A minibinder against a Mesorhizobium DUF4424 protein

The starting design was a 76-residue minibinder modelled against the edge strands and adjoining loops of a DUF4424 domain-containing protein from an unclassified Mesorhizobium.

Target sequence: MRLRIMALALVALTGRVLASQVQGVEECRNITSDPERLACYDAIPTSGGEKAPVQLAKSFYNVLARDTYRGINAPRIELHVAFANSTDKPVKALSVLIRIRDAFGDDVLVTEAKMDIDIEPHTQSSATPYFYWEDNEFDPGSAYRRILNPVSSKTAQTDVTVKKILYRDGSVDSY

Starting binder sequence: ERDLAGRPRMTAAEMRALFDSLTPEEREEFRRLLSLLPPKSSNYDERYVLRSGNLVLAEYRDADGNIQINLRRKRR

Co-folded model of the target and the binder:
């Protein structure tokens, strides 16, 4: 009992300053100070809250070289995703948190993303849609460059957590 | 913004010329703005306009489906 209380206090200490400011990735994104923005993202909890009734069912990466013939104007990494809709309501769009860790479990990228995706009740979508990052020659610290090695070596640990669901009837649920 | 909606696409050459004209501090500011953009999605169009210091960065999907990144200095 006493040890568990101490452990909970330690967790609270790690999130002390930025937990009061953090409501989600959207709020972290607007912080202009780099140390504060990083601390904001670091304060975002890992999974463990209420689970959305729409869940990631499948994901995989494609690493693509530049291929201007096919309209790929810079090297890019695609994260293909499929979701299972366990509700009785058709889904129209999702907002997700993408968390990519290296082989040691350290966060390499934590970001919010949105996707228009039609998912009928009690079905799974295809993995045709994807999120992607392109190399940018002007930004050596880009998301593309940070995730390239874990993705290419197939050691990346990827979590896609549904944070908001837009249903076809216009209602929005948050998690 | 009306200016961003009516502008032609920046070519790679135009972006390089603009980048070369930036001061070292402006280049770091540009990279910071780039880091604030969410990942692109095959199925989602959202326009982003980000501002810091003298720079304005916009990202959007044009009518042909191509992602455009436009960078400019603010007017005073």
């Amino acid at each position: 009992m006493r040890l568990r209380i101490m452990a909970l206090a330690l967790v609270a200490l790690t999130g002390r300053v930025l937990a009061s400011q953090v409501q989600g990735v959207e709020e972290c994104r607007n912080i202009t100070s780099d140390p504060e923005r990083l601390a904001c993202y670091d304060a975002i909890p890992t999974s463990g809250g209420e689970k959305a009734p729409v869940q990631l069912a499948k994901s995989f990466y494609n690493v693509l070289a530049r291929d201007t013939y096919r309209g790929i104007n810079a090297p890019r990494i695609e994260l293909h995703v499929a979701f299972a809709n366990s509700t009785d309501k058709p889904v129209k769009a999702l907002s997700v948190l993408i968390r990519i860790r290296d082989a040691f479990g350290d966060d390499v990228l934590v970001t919010e993303a949105k996707m228009d995706i039609d998912i009928e009740p009690h079905t799974q979508s295809s993995a045709t849609p994807y999120f992607y990052w392109e190399d940018n020659e002007f930004d050596p610290g880009s998301a593309y460059r940070r995730i390239l090695n874990p993705v290419s070596s197939k050691t990346a640990q990827t979590d896609v957590t549904v944070k908001k669901i837009l249903y076809r009837d216009g209602s929005v649920d948050s998690y | 913004e009306r200016d961003l909606a009516g502008r032609p696409r920046m070519t790679a050459a135009e972006m390089r010329a603009l980048f070369d004209s930036l001061t070292p501090e402006e280049r770091e500011e540009f990279r910071r703005l780039l880091s604030l953009l969410p990942p692109k999605s095959s199925n989602y169009d959202e326009r982003y306009v980000l501002r810091s210091g003298n720079l304005v960065l916009a990202e959007y999907r044009d009518a042909d489906g191509n992602i455009q990144i436009n960078l400019r200095r603010k007017r005073r």

The binder held on in two places. Its first two helices gathered Met15, Arg16, Phe19 and Phe30 around Phe138 in a target loop, with Arg31 and Leu34 against the neighbouring Asp139. Its loop from Pro39 to Glu46 lay along the target's strands, making backbone hydrogen bonds to Tyr132, Tyr130 and Asp116. Every structure here was computed, and every change in binding reflects a model's assessment of the interface rather than a measurement.

Mutant 1. Leucine 34 to methionine, in the second helix, and asparagine 43 to histidine, in the loop, left predicted affinity about level. Met34 only grazed the target's Asn136 and Asp139, where leucine had rested against Asp139. His43 kept the backbone pairing with the target's Asp116 but traded asparagine's side-chain hydrogen bond for contact with Pro129. The starting design remained the current lead.

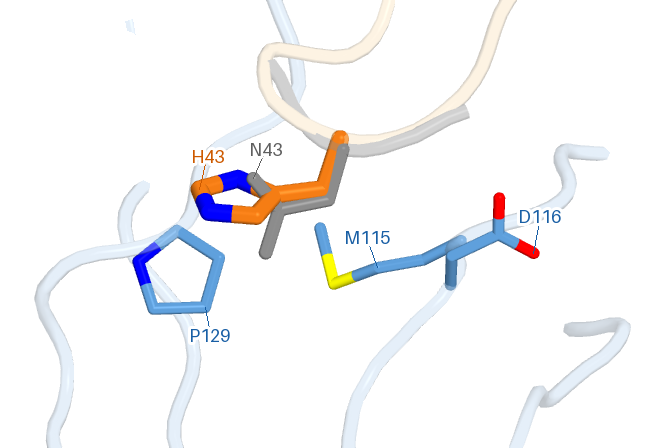
Asparagine 43 to histidine, with the old side chain gray, the new one orange and the target's Met115, Asp116 and Pro129 blue. In every panel, a dashed line is a polar contact in that particular model; only those that persist from model to model count as bonds in the text.

Mutant 2. With proline 8 to glutamate, in a loop, and alanine 12 to serine, in the first helix, predicted affinity rose. Neither position made lasting contact with the target before or after, so the interface offered no explanation. Both mutations were carried forward.

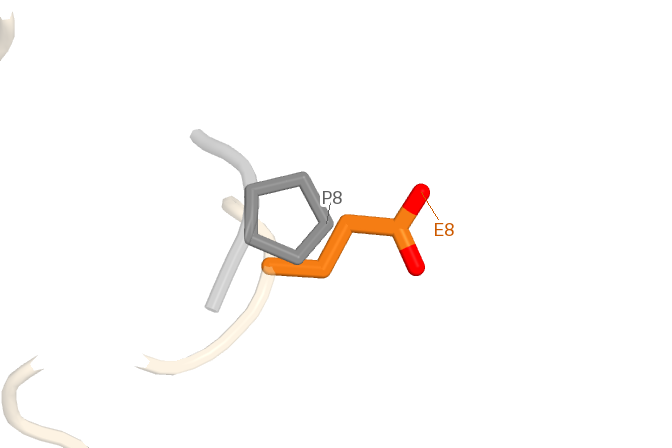
Proline 8 to glutamate, with no target residue near enough to show.

Mutant 3. Glutamate 59 to arginine, in the second strand, and isoleucine 67 to valine, in the third, raised predicted affinity. Residue 59 stayed clear of the target, and the smaller valine brushed its Tyr132 just as isoleucine had. The contacts did not account for the gain, but this mutant became the current lead.

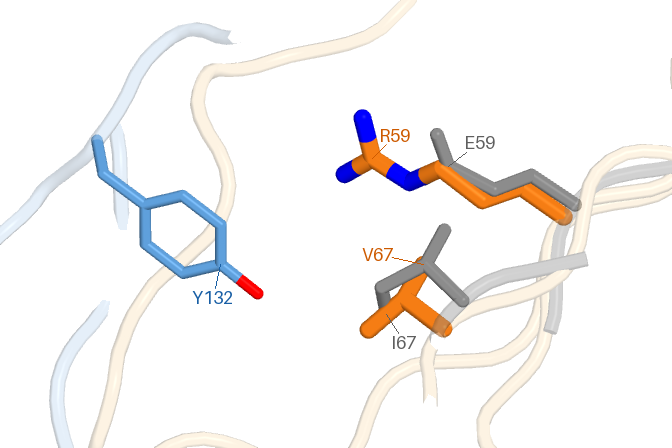
Isoleucine 67 to valine and glutamate 59 to arginine, with the target's Tyr132.

Mutant 4. Serine 42 to leucine and tyrosine 44 to serine, both in the loop, sent predicted affinity sharply down. Leu42 still touched the target's Tyr130 but lost serine's hydrogen bonds to its backbone. Ser44 bonded to the backbone of the target's Lys114, yet gave up the ring's broad contact across Lys114, Met115 and Asp116. The binder's Asn43 also lost its backbone pairing, suggesting that this stretch had loosened as a whole.

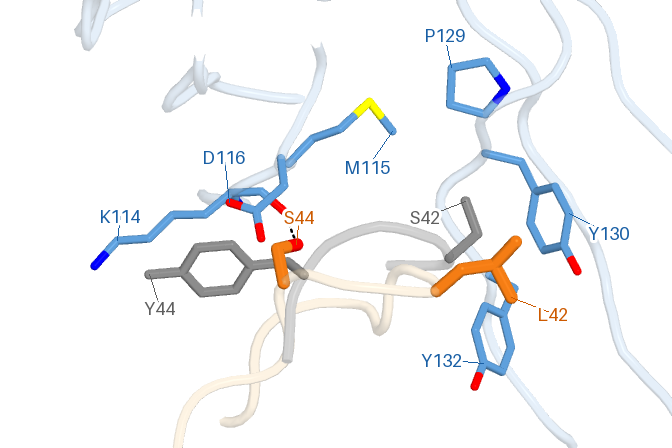
Tyrosine 44 to serine and serine 42 to leucine, near the target's Lys114, Met115, Asp116 and Tyr130.

Mutant 5. Predicted affinity fell steeply with the loop mutations lysine 40 to arginine and serine 41 to aspartate. Arg40 reproduced lysine's contacts with the target's Tyr132 and its salt bridge to Glu134. Asp41 lay against the target's Met115 instead of Phe131, while the binder's Asn43 lost its backbone pairing and Tyr44 left Met115. A carboxylate may have been unwelcome on this greasy patch, though its effect was not isolated.

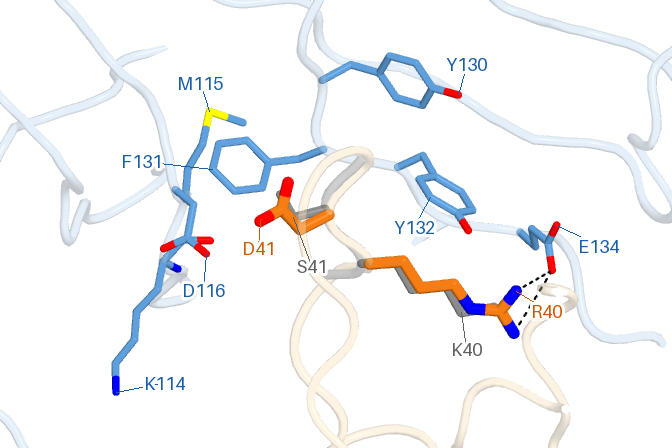
Serine 41 to aspartate and lysine 40 to arginine, near the target's Met115, Phe131, Tyr132 and Glu134.

Mutant 6. Arginine 16 to histidine and leucine 34 to glycine, one in each helix, lowered predicted affinity. His16 stayed against the target's Phe138 but offered Glu137 only a hydrogen bond in place of a salt bridge. Gly34 lost contact with the target's Asp139, and glycine also tends to weaken helices. Either change could have been responsible.

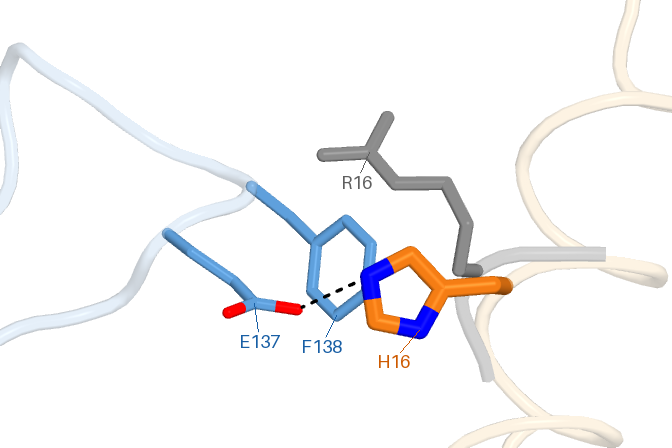
Arginine 16 to histidine, with the target's Glu137 and Phe138.

Mutant 7. Phenylalanine 19 to tyrosine, in the first helix, joined proline 39 to isoleucine and lysine 40 to arginine, in the loop, and predicted affinity dropped a long way. The contacts hardly showed why. Tyr19 still met the target's Phe138, Ile39 covered Thr111, Ala113 and Trp133, and Arg40 held Tyr132 and Glu134. Proline's ring restricts the backbone, so lost rigidity was one possibility.

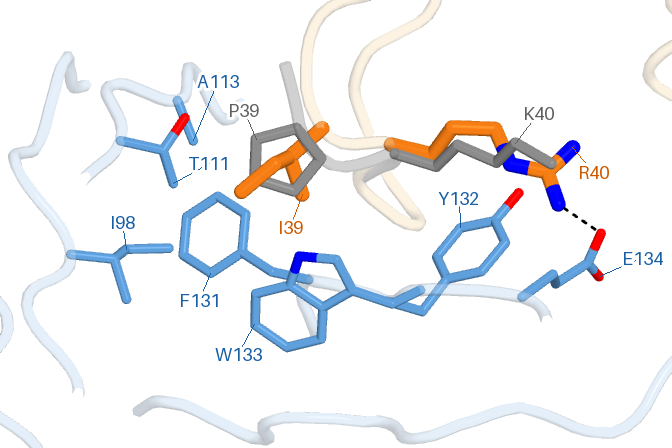
Proline 39 to isoleucine and lysine 40 to arginine, near the target's Thr111, Ala113, Tyr132, Trp133 and Glu134.

Mutant 8. Tyrosine 44 to arginine, in the loop, and valine 67 to asparagine, in the third strand, made little difference to predicted affinity. Arg44 spanned the same target residues as tyrosine and added a salt bridge to Asp116, though close to the like-charged Lys114. Asn67 gained a hydrogen bond to the target's Tyr132, while the binder's Asn43 lost its backbone pairing. Gains and losses may have cancelled, and the current lead stood.

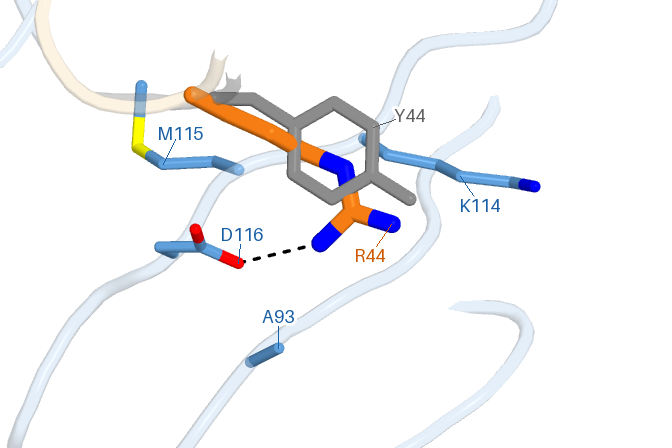
Tyrosine 44 to arginine, beside the target's Lys114, Met115 and Asp116.

Mutant 9. Predicted affinity declined with leucine 34 to arginine, in the second helix, and asparagine 43 to serine, in the loop. Arg34 lay against the target's Asn136 rather than forming a salt bridge with Asp139. The shorter Ser43 still bonded to the target's Asp116, but lost the backbone pairing and the Pro129 contact that asparagine now made in the current lead. A salt bridge regained between the binder's Glu46 and the target's Lys114 apparently did not compensate.

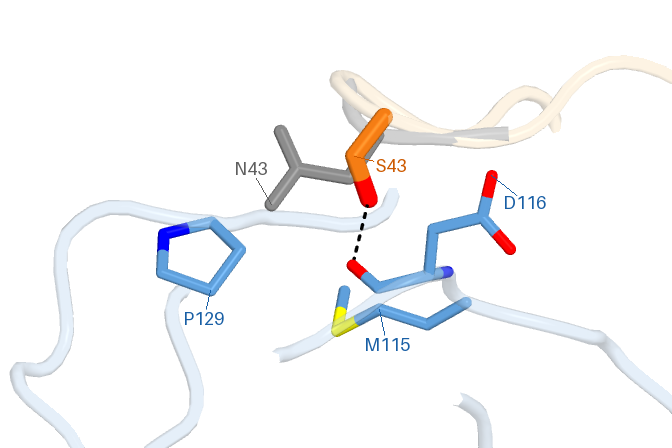
Asparagine 43 to serine, with the target's Met115, Asp116 and Pro129.

Mutant 10. Serine 41 to leucine and glutamate 46 to aspartate, in the loop, together with valine 67 to phenylalanine, in the third strand, reduced predicted affinity. Leu41 reached the target's Lys114 as well as Phe131, and Phe67 settled against Tyr132, while Asp46 lost glutamate's faint touch on Lys114. The binder's Asn43 lost its backbone pairing and Tyr44 came away from Lys114 and Met115, so the added bulk may have displaced the loop.

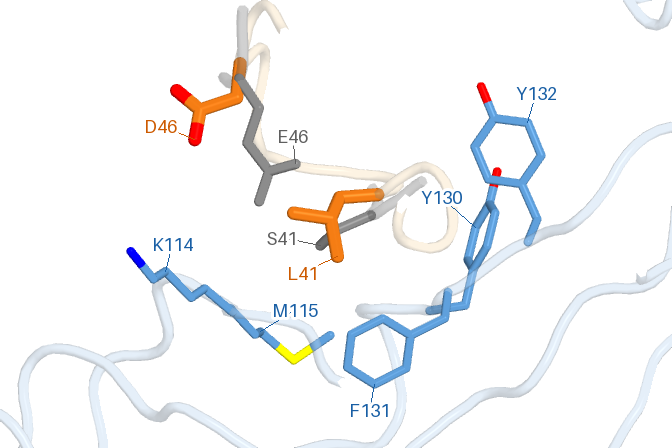
Serine 41 to leucine and glutamate 46 to aspartate, near the target's Lys114, Met115 and Phe131.

Mutant 11. Arginine 31 to aspartate, in the second helix, and asparagine 43 to leucine, in the loop, brought a large fall in predicted affinity. Arg31 had bonded to the backbone of the target's Phe138 and lain along Asp139 and Pro140. The short aspartate reached none of them and put negative charge near an acidic loop, a plausible source of the loss. Leu43 kept the backbone pairing and spread over the target's Met115, Asp116, Ile117 and Pro129, but could make no side-chain hydrogen bond.

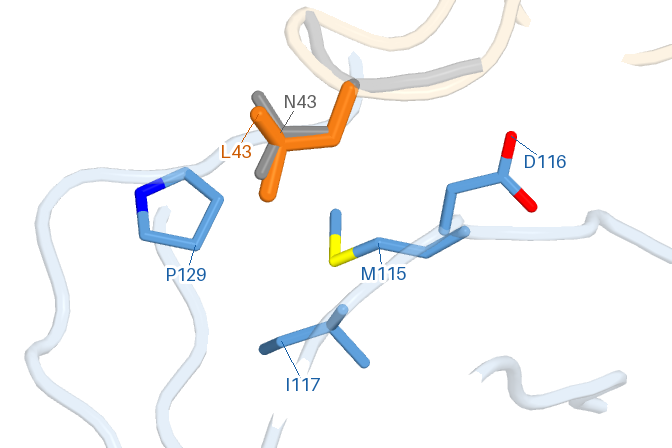
Asparagine 43 to leucine, with the target's Met115, Asp116, Ile117 and Pro129.

Mutant 12. With arginine 16 to leucine and phenylalanine 19 to tyrosine, in the first helix, plus lysine 40 to arginine, in the loop, predicted affinity fell heavily. Leu16 still touched the target's Phe138 but forfeited the Glu137 salt bridge, as histidine had. Tyr19 and Arg40 preserved their predecessors' contacts, yet both had appeared only in much poorer mutants, so the salt bridge could not be singled out.

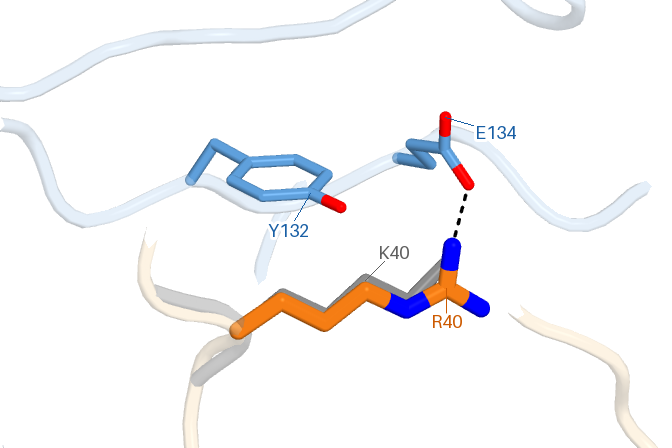
Lysine 40 to arginine, with the target's Tyr132 and Glu134.

Mutant 13. With arginine 27 to glutamine, in the second helix, and tyrosine 60 to phenylalanine and isoleucine 69 to glutamate, in the strands, predicted affinity climbed. None of these positions engaged the target in either form. Any effect was presumably indirect, perhaps through the binder's fold or overall charge. All three mutations passed into the current lead.

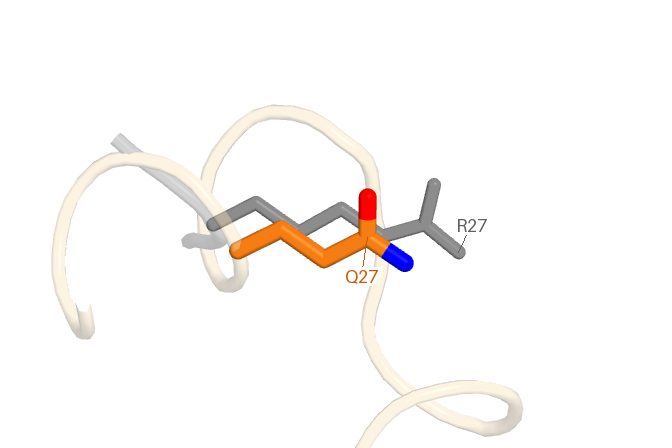
Arginine 27 to glutamine, with no target residue close enough to appear.

Mutant 14. Arginine 31 to lysine, in the second helix, with proline 38 to arginine and lysine 40 to asparagine, in the loop, cut predicted affinity severely. Lys31 kept the charge but lost the hydrogen bond, merely skimming the target's Phe138 and Asp139. Arg38 pressed on the target's Glu112, which proline had only brushed, but approached the positive Lys114. Asn40 held the target's Tyr132 but lost the Glu134 salt bridge. Each could have contributed.

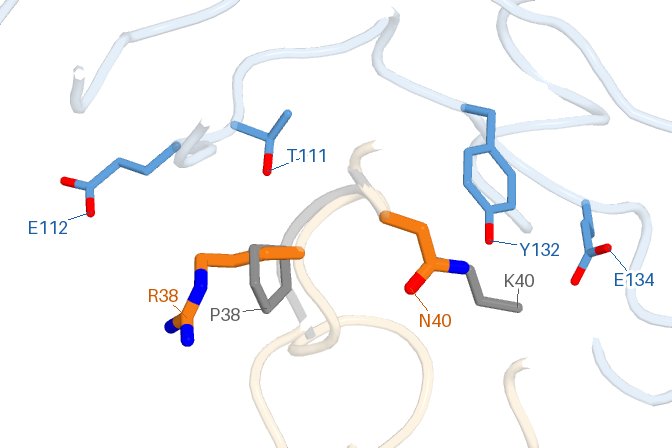
Lysine 40 to asparagine and proline 38 to arginine, with the target's Thr111, Glu112, Tyr132 and Glu134.

Mutant 15. A large drop in predicted affinity followed leucine 34 to arginine, in the second helix, and proline 39 to leucine, in the loop. Arg34 left the target's Asp139 and scarcely reached Asn136. Leu39 added the target's Phe131 to proline's contacts, but the binder's Arg31 slipped off Pro140 and Asn43 lost its side-chain bond to Asp116. The larger residue may have disturbed both anchoring regions.

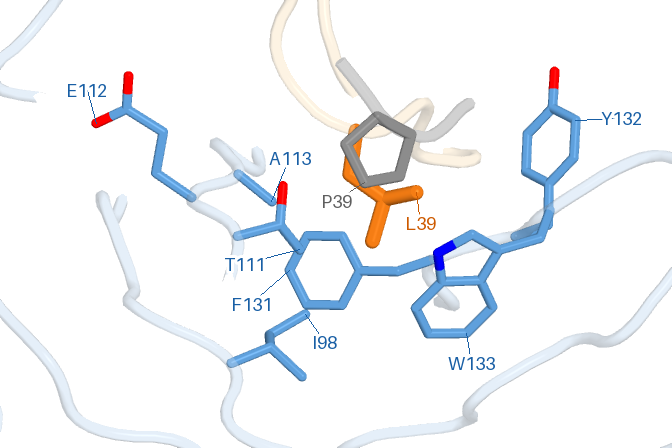
Proline 39 to leucine, near the target's Thr111, Ala113, Phe131 and Trp133.

Mutant 16. The loop mutations proline 39 to isoleucine and serine 41 to aspartate pushed predicted affinity far down. Ile39 extended to the target's Phe131, and Asp41 stayed against that ring as serine had. However, the binder's Arg31 left Pro140, and Asn43 lost both its backbone pairing and Pro129. Again the loop seemed to seat less well despite extra local contact.

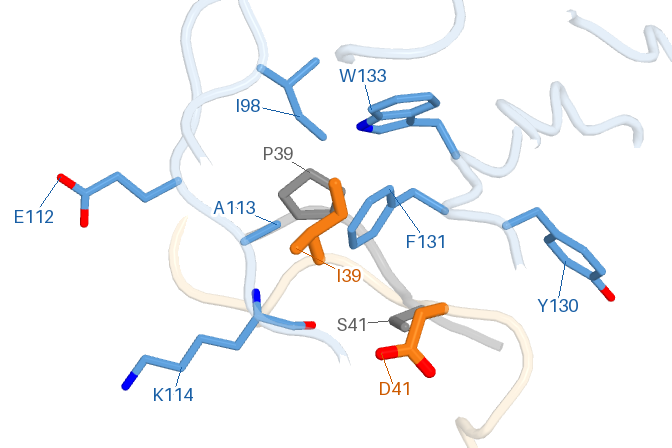
Proline 39 to isoleucine and serine 41 to aspartate, near the target's Ala113, Phe131 and Trp133.

The best design was mutant 13, which combined the mutations of mutants 2, 3 and 13. Its predicted affinity was far above that of the starting design, and its interface was modelled with confidence.

Final binder sequence: ERDLAGRERMTSAEMRALFDSLTPEEQEEFRRLLSLLPPKSSNYDERYVLRSGNLVLARFRDADGNVQENLRRKRR

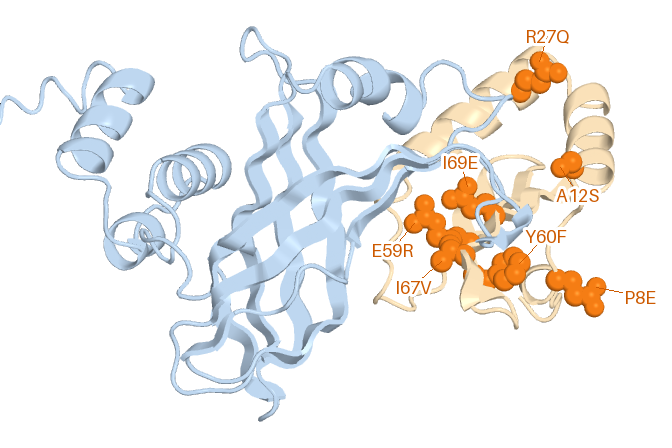
The final complex, with the target pale blue, the binder pale orange and side chains changed from the start as orange spheres.

The predictions favored keeping the original interface, since the gains came from positions with little or no target contact. Mutations always arrived in groups, so preferences at single positions remain inferences.

Around the target's Phe138, the predictions favored a hydrophobic cradle of the binder's Met15, Phe19 and Phe30. The surrounding acidic loop suited Arg16, for its salt bridge to Glu137, and Arg31, for its reach and backbone hydrogen bond. Binder position 34 suited leucine or perhaps methionine, rather than glycine or arginine.

Along the target's strands, they favored the binder's compact Pro39 against Trp133, Lys40 paired with Glu134, small serines at 41 and 42, and asparagine, or possibly histidine, at 43. Position 44 seemed to need a side chain large enough to span the target's Lys114 to Asp116, such as tyrosine or arginine. The things to avoid were bulkier residues at binder positions 39, 41 and 42, aspartate at 31 or 41, and any replacement of Lys40, even arginine, because every mutant carrying one of these had lower predicted affinity.